The target is a Listeriaceae protein annotated as soluble KIT ligand: MNVTQKLYISQKECFDTIVSSAIYDVKNATGKTVQRHKLEGHKYQRTMSNGALATTKIVQVKPYELYQFETSSRVNTHTTTYTIKSTSETTCEVTYNELIETEKTLNKMNNIIVGFMFGFFRKKRVKNLLKSIELSVINESKKKQEKSAAKSEQ

The starting nanobody, numbered sequentially like the target, is: EVQLVESGGGLVQPGGSLRLSCAASGRTYSVEAIGWFRQAPGQEREFVALILYLDPSGDYSDSAKGRFTISRDNAKNTVYLQMNSLKPEDTGVYFCAAMDVVHYDFAYWGQGTQVTVSS

The predicted pose of the binder on its target:
């Protein structure tokens, strides 16, 4: 599956949010804080929504351009790639790419779709989730502005 | 970090209704996608419903369609699951969960609220 979404945030803002999520995910799963330049190659266990254990590996991190990770179970490997391209000083395009590989090909459509996320995820829903990255950046900016304004009035 | 607190569970007769609440706080992007899951004794946890901040239409499992409605109060950062026409097979612990939108996985879970549908 391949989905491209224009975001009204810079390439740097988009990438920084993705990397912050990766650092948080590692901390949530392992209790360890990993510096962003040490993320590539990091491997950790996580519990999937259905309760199953999976292994996540951060495969590739190209500053501001690419974040790729792999989540493996007993039967499936899901590789996800975020590619970010600047479209202006304040805008970017993010491309979500998903590749699913199975160790056996018997009935792979049913196993792949159900096992990765909540099974029946649509391209439109992925686009809306990518827009949530933009919303996160906007909300963080509003919080900083509100803090600065409150401090100045005192 | 994300914190989720469920409430509204209880005992109800078949055909009755309950409204579950999930109060969310913490990292902003993690609360943009909230789902409900349920687990009956001896069963695997199963998907019930999902709502996005940017798309309030909701997405439902086959067992939930037509009976359950997921909704969101963005001002209170709270997600609701209205459950109507409840059946004994709806009995279980209901969890709300927040999606890690980057990794497309429900990484943050509440403690759960018990729903029992019994005569």
């Amino acid at each position: 599956m391949n989905v491209t979404q224009k975001l009204y945030i810079s390439q740097k803002e988009c990438f920084d949010t993705i990397v912050s999520s990766a650092i948080y995910d590692v901390k949530n799963a392992t209790g360890k804080t990993v510096q962003r330049h040490k993320l590539e190659g990091h491997k950790y266990q996580r519990t999937m929504s259905n309760g199953a254990l999976a292994t996540t590996k951060i495969v590739q991190v190209k500053p501001y351009e690419l974040y790729q990770f792999e989540t493996s179970s007993r039967v499936n490997t899901h590789t996800t790639t975020y590619t970010i391209k600047s479209t202006s000083e304040t805008t970017c395009e993010v491309t979500y790419n998903e590749l699913i590989e199975t160790e056996k090909t018997l009935n792979k459509m049913n196993n792949i779709i159900v096992g990765f996320m909540f099974g029946f995820f649509r391209k439109k829903r992925v686009k809306n989730l990518l827009k949530s990255i933009e919303l996160s950046v906007i909300n963080e900016s509003k919080k900083k502005q509100e803090k600065s304004a409150a401090k100045s009035e005192q | 970090e994300v914190q989720l607190v469920e409430s509204g569970g209880g005992l109800v007769q078949p055909g009755g209704s309950l409204r579950l609440s999930c109060a969310a706080s913490g990292r902003t992007y993690s609360v943009e996608a909230i789902g409900w899951f349920r687990q009956a004794p001896g069963q695997e946890r199963e998907f019930v419903a999902l709502i996005l901040y940017l798309d309030p239409s909701g997405d439902y499992s086959d067992s939930a369609k037509g009976r359950f409605t997921i909704s969101r109060d963005n001002a209170k950062n709270t997600v609701y699951l209205q459950m109507n026409s409840l059946k004994p097979e709806d009995t279980g612990v209901y969890f709300c969960a927040a999606m890690d939108v980057v990794h497309y996985d429900f990484a943050y879970w509440g403690q759960g609220t018990q729903v029992t549908v019994s005569s």

All structures and binding effects here are inferred by computation, not observed.

The first variant swaps D to P at position 59, in the binder's CDR2, and the modelled interaction gets weaker. D59 forms a salt bridge with the target's R125, whereas proline lies against I112 and F116 in a shifted pose. Those nonpolar contacts apparently cannot replace the charge pair.

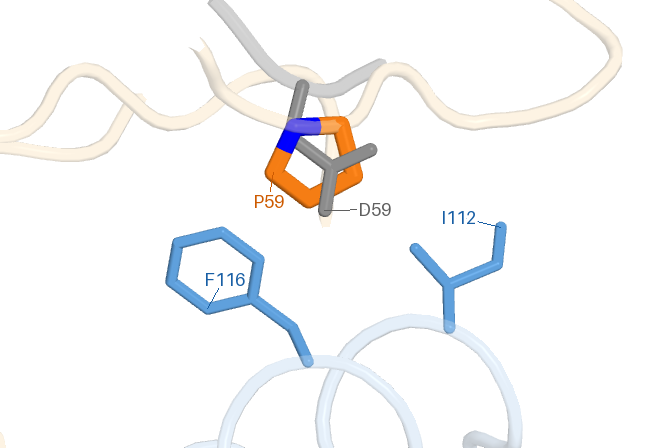
D to P at position 59 near target I112 and F116, with the old binder laid onto the new pose (old side chain gray, new orange, target blue). Each close-up shows one of several predicted models, with close polar atoms joined by dashes; the discussion ignores those that don't recur across predictions.

Two CDR3 swaps, V to F at position 101 and F to G at position 106, are predicted to weaken binding greatly. V101 originally touches target L129 and hydrogen-bonds to Y82 through its backbone, while F106 rests on S49. The variant has no reliable pose, so crowding at 101 and lost packing at 106 are only possibilities.

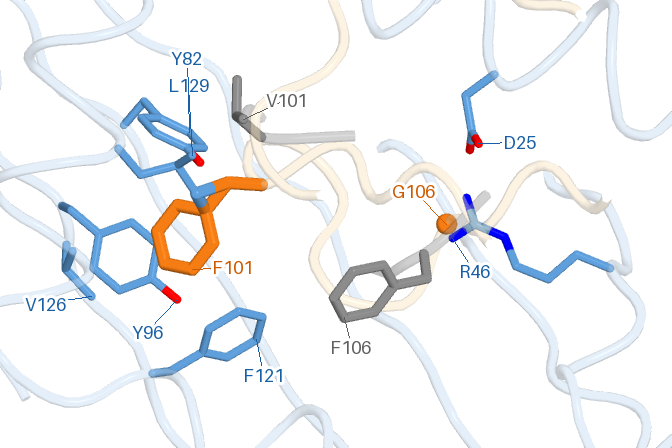
V to F at position 101 and F to G at position 106, with target Y82, Y96 and L129.

Combining H to W at position 103 with Y to N at position 104, both in CDR3, leaves the score about level. H103 hydrogen-bonds to target Y67 beside D25, R46 and F69; tryptophan meets R46, M48 and T71 in a shifted pose. Asparagine exchanges tyrosine's contacts with Y96, M117, V126 and L129 for F69, H78 and a hydrogen bond to T80. Gains may offset losses, and neither swap is kept.

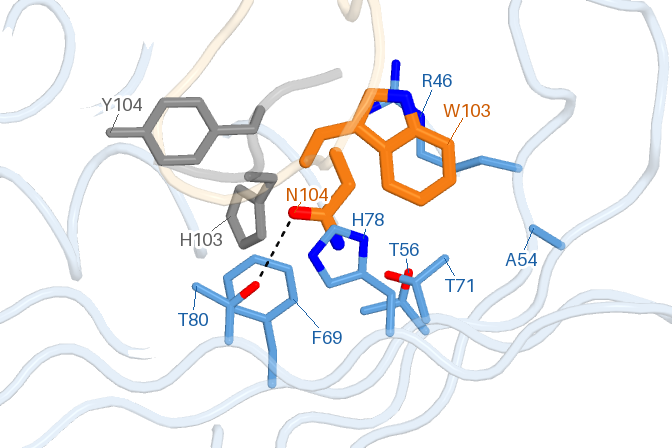
H to W at position 103 and Y to N at position 104, with target R46, F69 and T80.

With V to D at position 102, in CDR3, the design is far inferior by the score. Valine nestles among the target's I18, S21, Y67 and Y82, between helix and strands. No dependable pose emerges for aspartate, probably because burying a charge in this largely nonpolar pocket is costly.

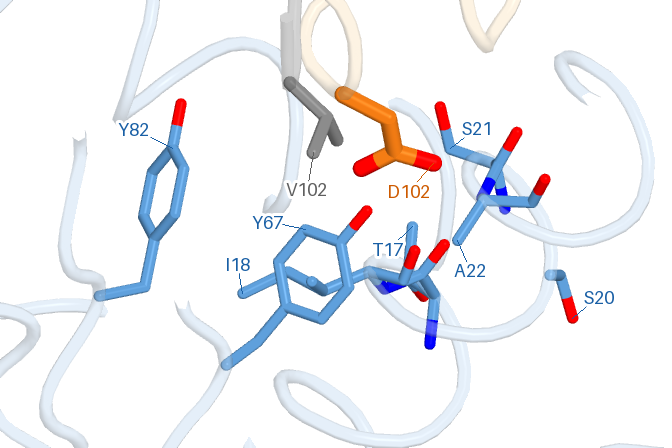
V to D at position 102, laid onto the earlier pose, with target I18, Y67 and Y82.

In CDR2, Y to L at position 53 together with L to Y at position 54 weakens the modelled interaction. The smaller residue 53 only grazes target L135, on which tyrosine rested, while Y54 keeps K131 and adds N128. These contacts do not reveal which swap is responsible.

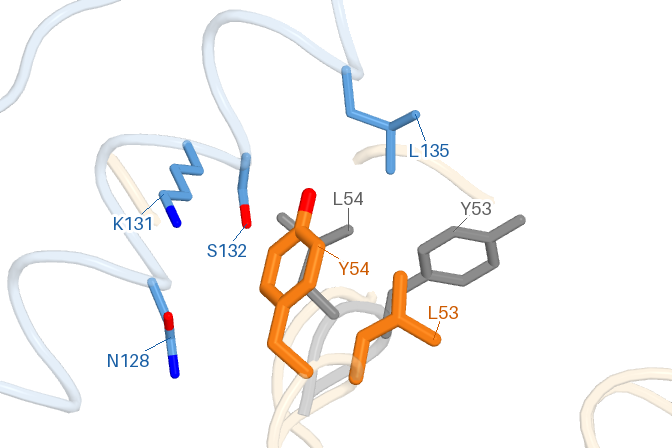
Y to L at position 53 and L to Y at position 54, with target N128, K131 and L135.

Swapping R to K at position 27, in CDR1, is predicted to weaken binding. Arginine lies against target Y24 and hydrogen-bonds to the S20 backbone; lysine merely brushes K143, and the pose moves. The charge is unchanged, suggesting that arginine's flat, hydrogen-bonding tip is what suits this helix.

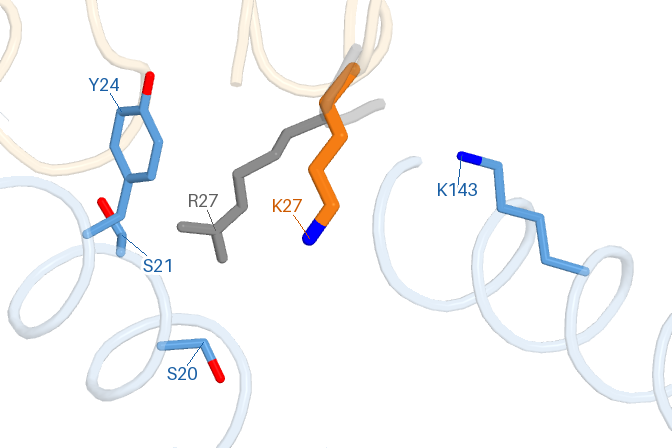
R to K at position 27, with target S20, Y24 and K143.

The next variant carries Y to M at position 104 and is superior by the score. Methionine retains the target's Y96, V126 and L129 but not M117, and the binder's V101 loses its backbone hydrogen bond. The contacts offer no clear explanation, though a flexible chain may fit this hydrophobic site more comfortably than a ring. This becomes the best design so far.

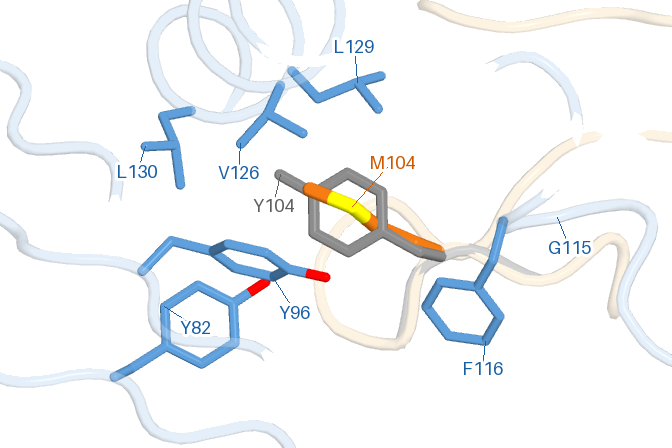
Y to M at position 104, with target Y96, V126 and L129.

On that background, L to T at position 52 plus M to L at position 104 makes the modelled interaction weaker. In CDR2, L52 lightly touches target R125, N128 and L129, while threonine makes no lasting contact. L104 keeps Y96 and L129 but loses V126. Either loss of reach could matter.

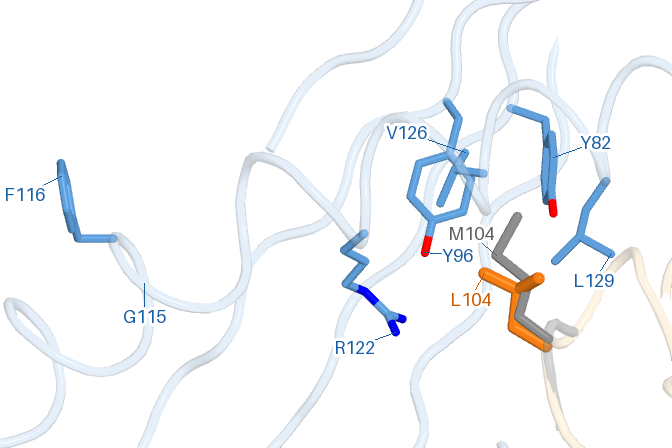
M to L at position 104, with target Y96, V126 and L129.

Pairing L to Q at position 50, in CDR2, with M to L at position 104 gives a design inferior by the score. Glutamine loses leucine's faint contact with target R125, L104 holds only L129, and the pose shifts, breaking the binder's D59 salt bridge. Branched leucine may suit 104 less well than methionine, but neither pairing isolates it.

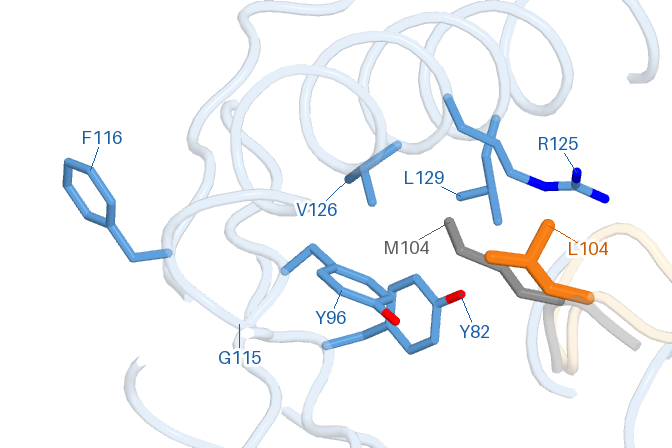
M to L at position 104, with target Y96, R125 and L129.

H to L at position 103 is predicted to strengthen binding. Leucine gives up target A22 and the Y67 hydrogen bond, keeps D25 and F69, and adds R46. The binder's V101 regains its bond to Y82, and D105 gains one to S49. A compact nonpolar side chain may seat the whole loop better. The swap joins M104 in the best design so far.

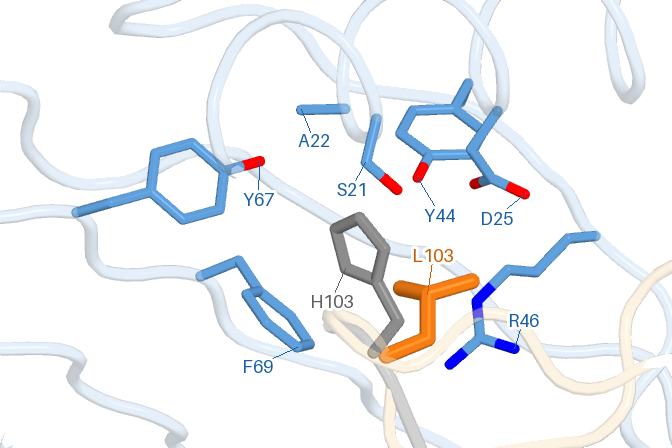
H to L at position 103, with target D25, R46 and F69.

Predicted binding hardly changes with E to D at position 32, in CDR1. The shorter acid trades contact with target L135 for packing and a hydrogen bond at S132, apparently an even exchange. E32 stays.

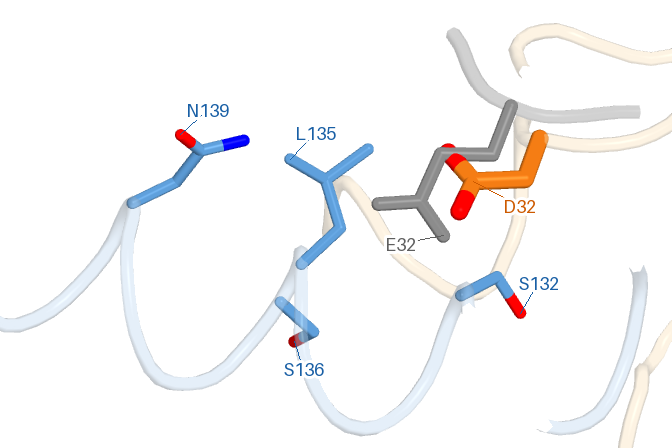
E to D at position 32, with target S132 and L135.

After L to R at position 103, the modelled interaction gets weaker. Arginine forms a salt bridge with target D25, but loses F69 and brings its positive charge close to R46. Repulsion and lost packing plausibly outweigh the bridge.

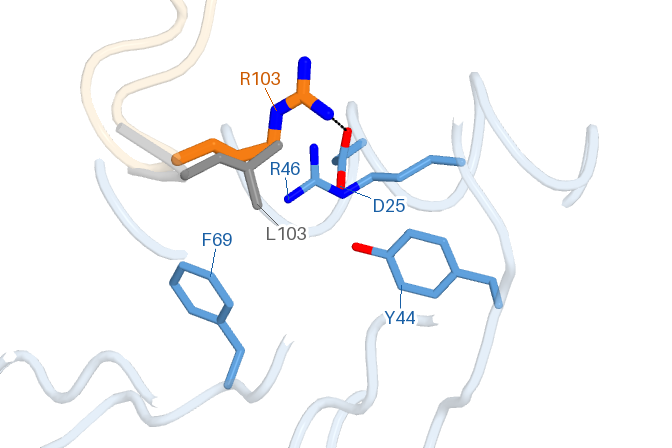
L to R at position 103, with target D25, R46 and F69.

A variant with M to W at position 99, in CDR3, is far inferior by the score. Both side chains touch target L129, but with tryptophan the pose shifts: the binder's V102 no longer packs against Y82, nor M104 against L129. The bulky ring seems to dislodge its neighbors.

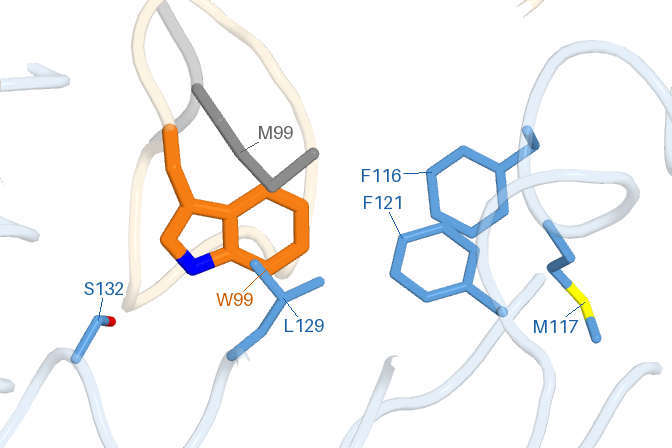
M to W at position 99, with target F116 and L129.

Together, L to E at position 103 and D to E at position 105 are predicted to weaken binding. E103 keeps target F69, hydrogen-bonds to Y44 and pairs with R46, but sits near the negative D25. E105, also in CDR3, preserves the hydrogen bonds to S49 and touches M48, yet loses aspartate's salt bridge to R46. Either swap could be responsible, although both charges tried at 103 meet a like-charged neighbor.

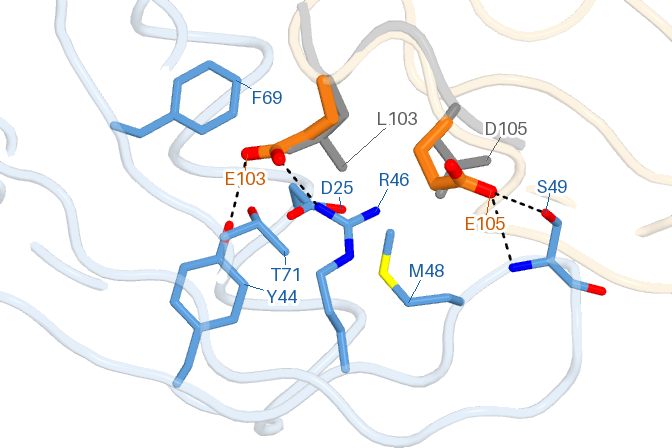
L to E at position 103 and D to E at position 105, with target D25, R46 and S49.

With Y to I at position 29 and Y to K at position 53, the modelled interaction gets stronger. In CDR1, residue 29 leaves its packing and hydrogen bond at target S21 for the hydrophobic I133. K53 has no persistent contact, and the binder's T28 now touches L135, which Y53 used to meet. Better nonpolar packing may explain the gain, but the swaps cannot be credited separately. Both enter the best design so far.

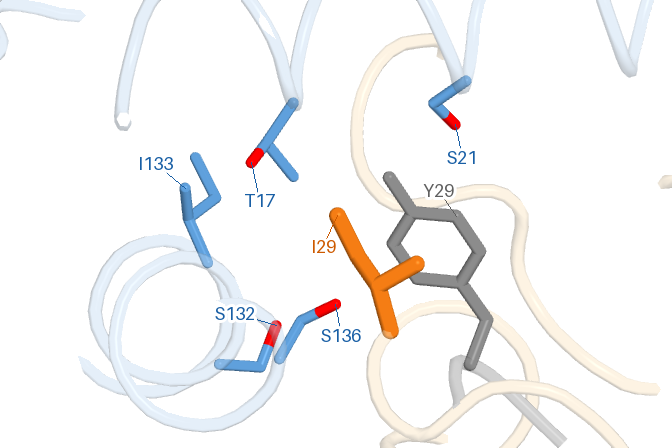
Y to I at position 29, with target S21 and I133.

F to W at position 106 makes no appreciable difference to the score. Phenylalanine now touches the target's loop residues S49 and F116; tryptophan keeps only S49. The larger ring seems tolerated without adding anything, so F106 remains.

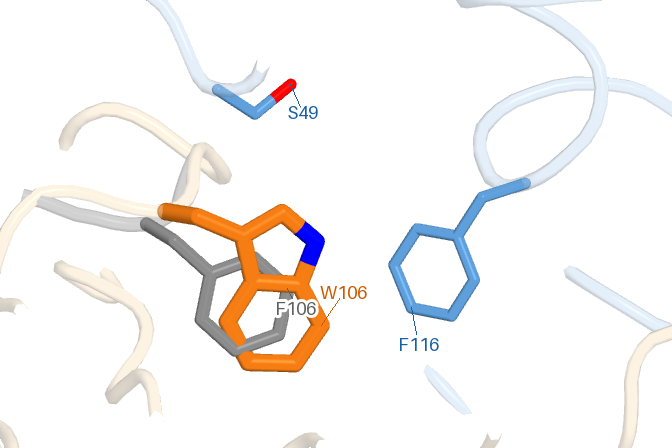
F to W at position 106, with target S49 and F116.

Tried on the updated design, E to D at position 32 leaves the modelled interaction essentially unchanged. Both acids touch target S132, and aspartate adds a hydrogen bond, while the binder's F47 and F106 lose F116. These changes may cancel, and E32 is retained.

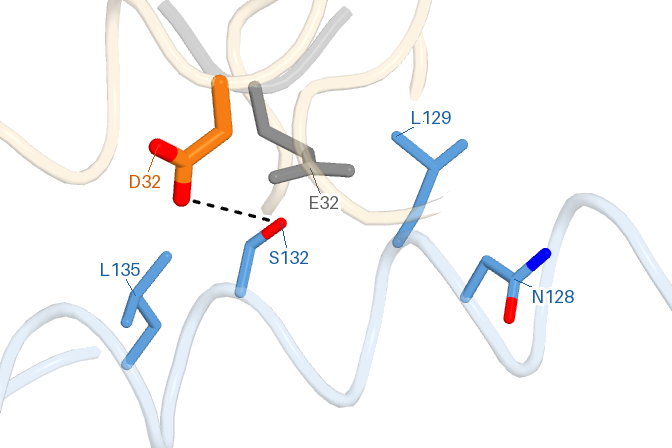
E to D at position 32, with target S132 and L135.

The best design overall carries I29, K53, L103 and M104. It is far superior to the start by the score, with a predicted interface of moderate confidence: EVQLVESGGGLVQPGGSLRLSCAASGRTISVEAIGWFRQAPGQEREFVALILKLDPSGDYSDSAKGRFTISRDNAKNTVYLQMNSLKPEDTGVYFCAAMDVVLMDFAYWGQGTQVTVSS

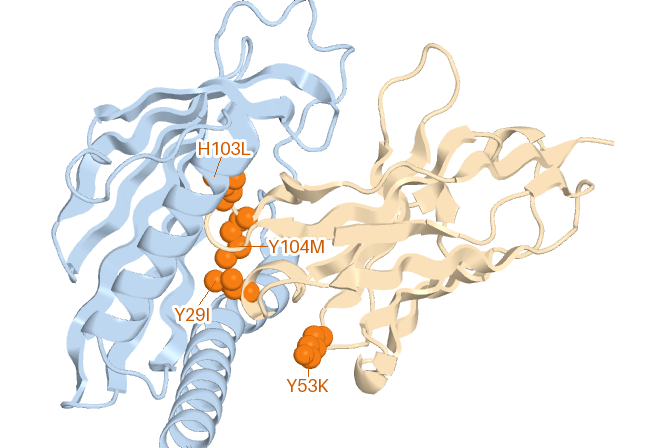
The final complex, with the target pale blue, the binder pale orange and changed side chains as orange spheres.

Against this target, the predictions favor a largely hydrophobic CDR3 lodged between helices and strands. That means valine at 102 for the target's I18, Y67 and Y82, leucine at 103 for F69 between oppositely charged D25 and R46, and flexible methionine at 104 for Y96 and L129, with M99 and V101 also against L129. Around this core they favor arginine at 27 against Y24, aspartate at 59 for R125, and isoleucine at 29 against I133, though that was tested only with K53. D105 pairs with R46, while either acid serves at 32 and either F or W at 106. The predictions argue most strongly against aspartate at 102, tryptophan at 99 and F101 combined with G106, and also discourage a charge at 103, lysine at 27 and proline at 59.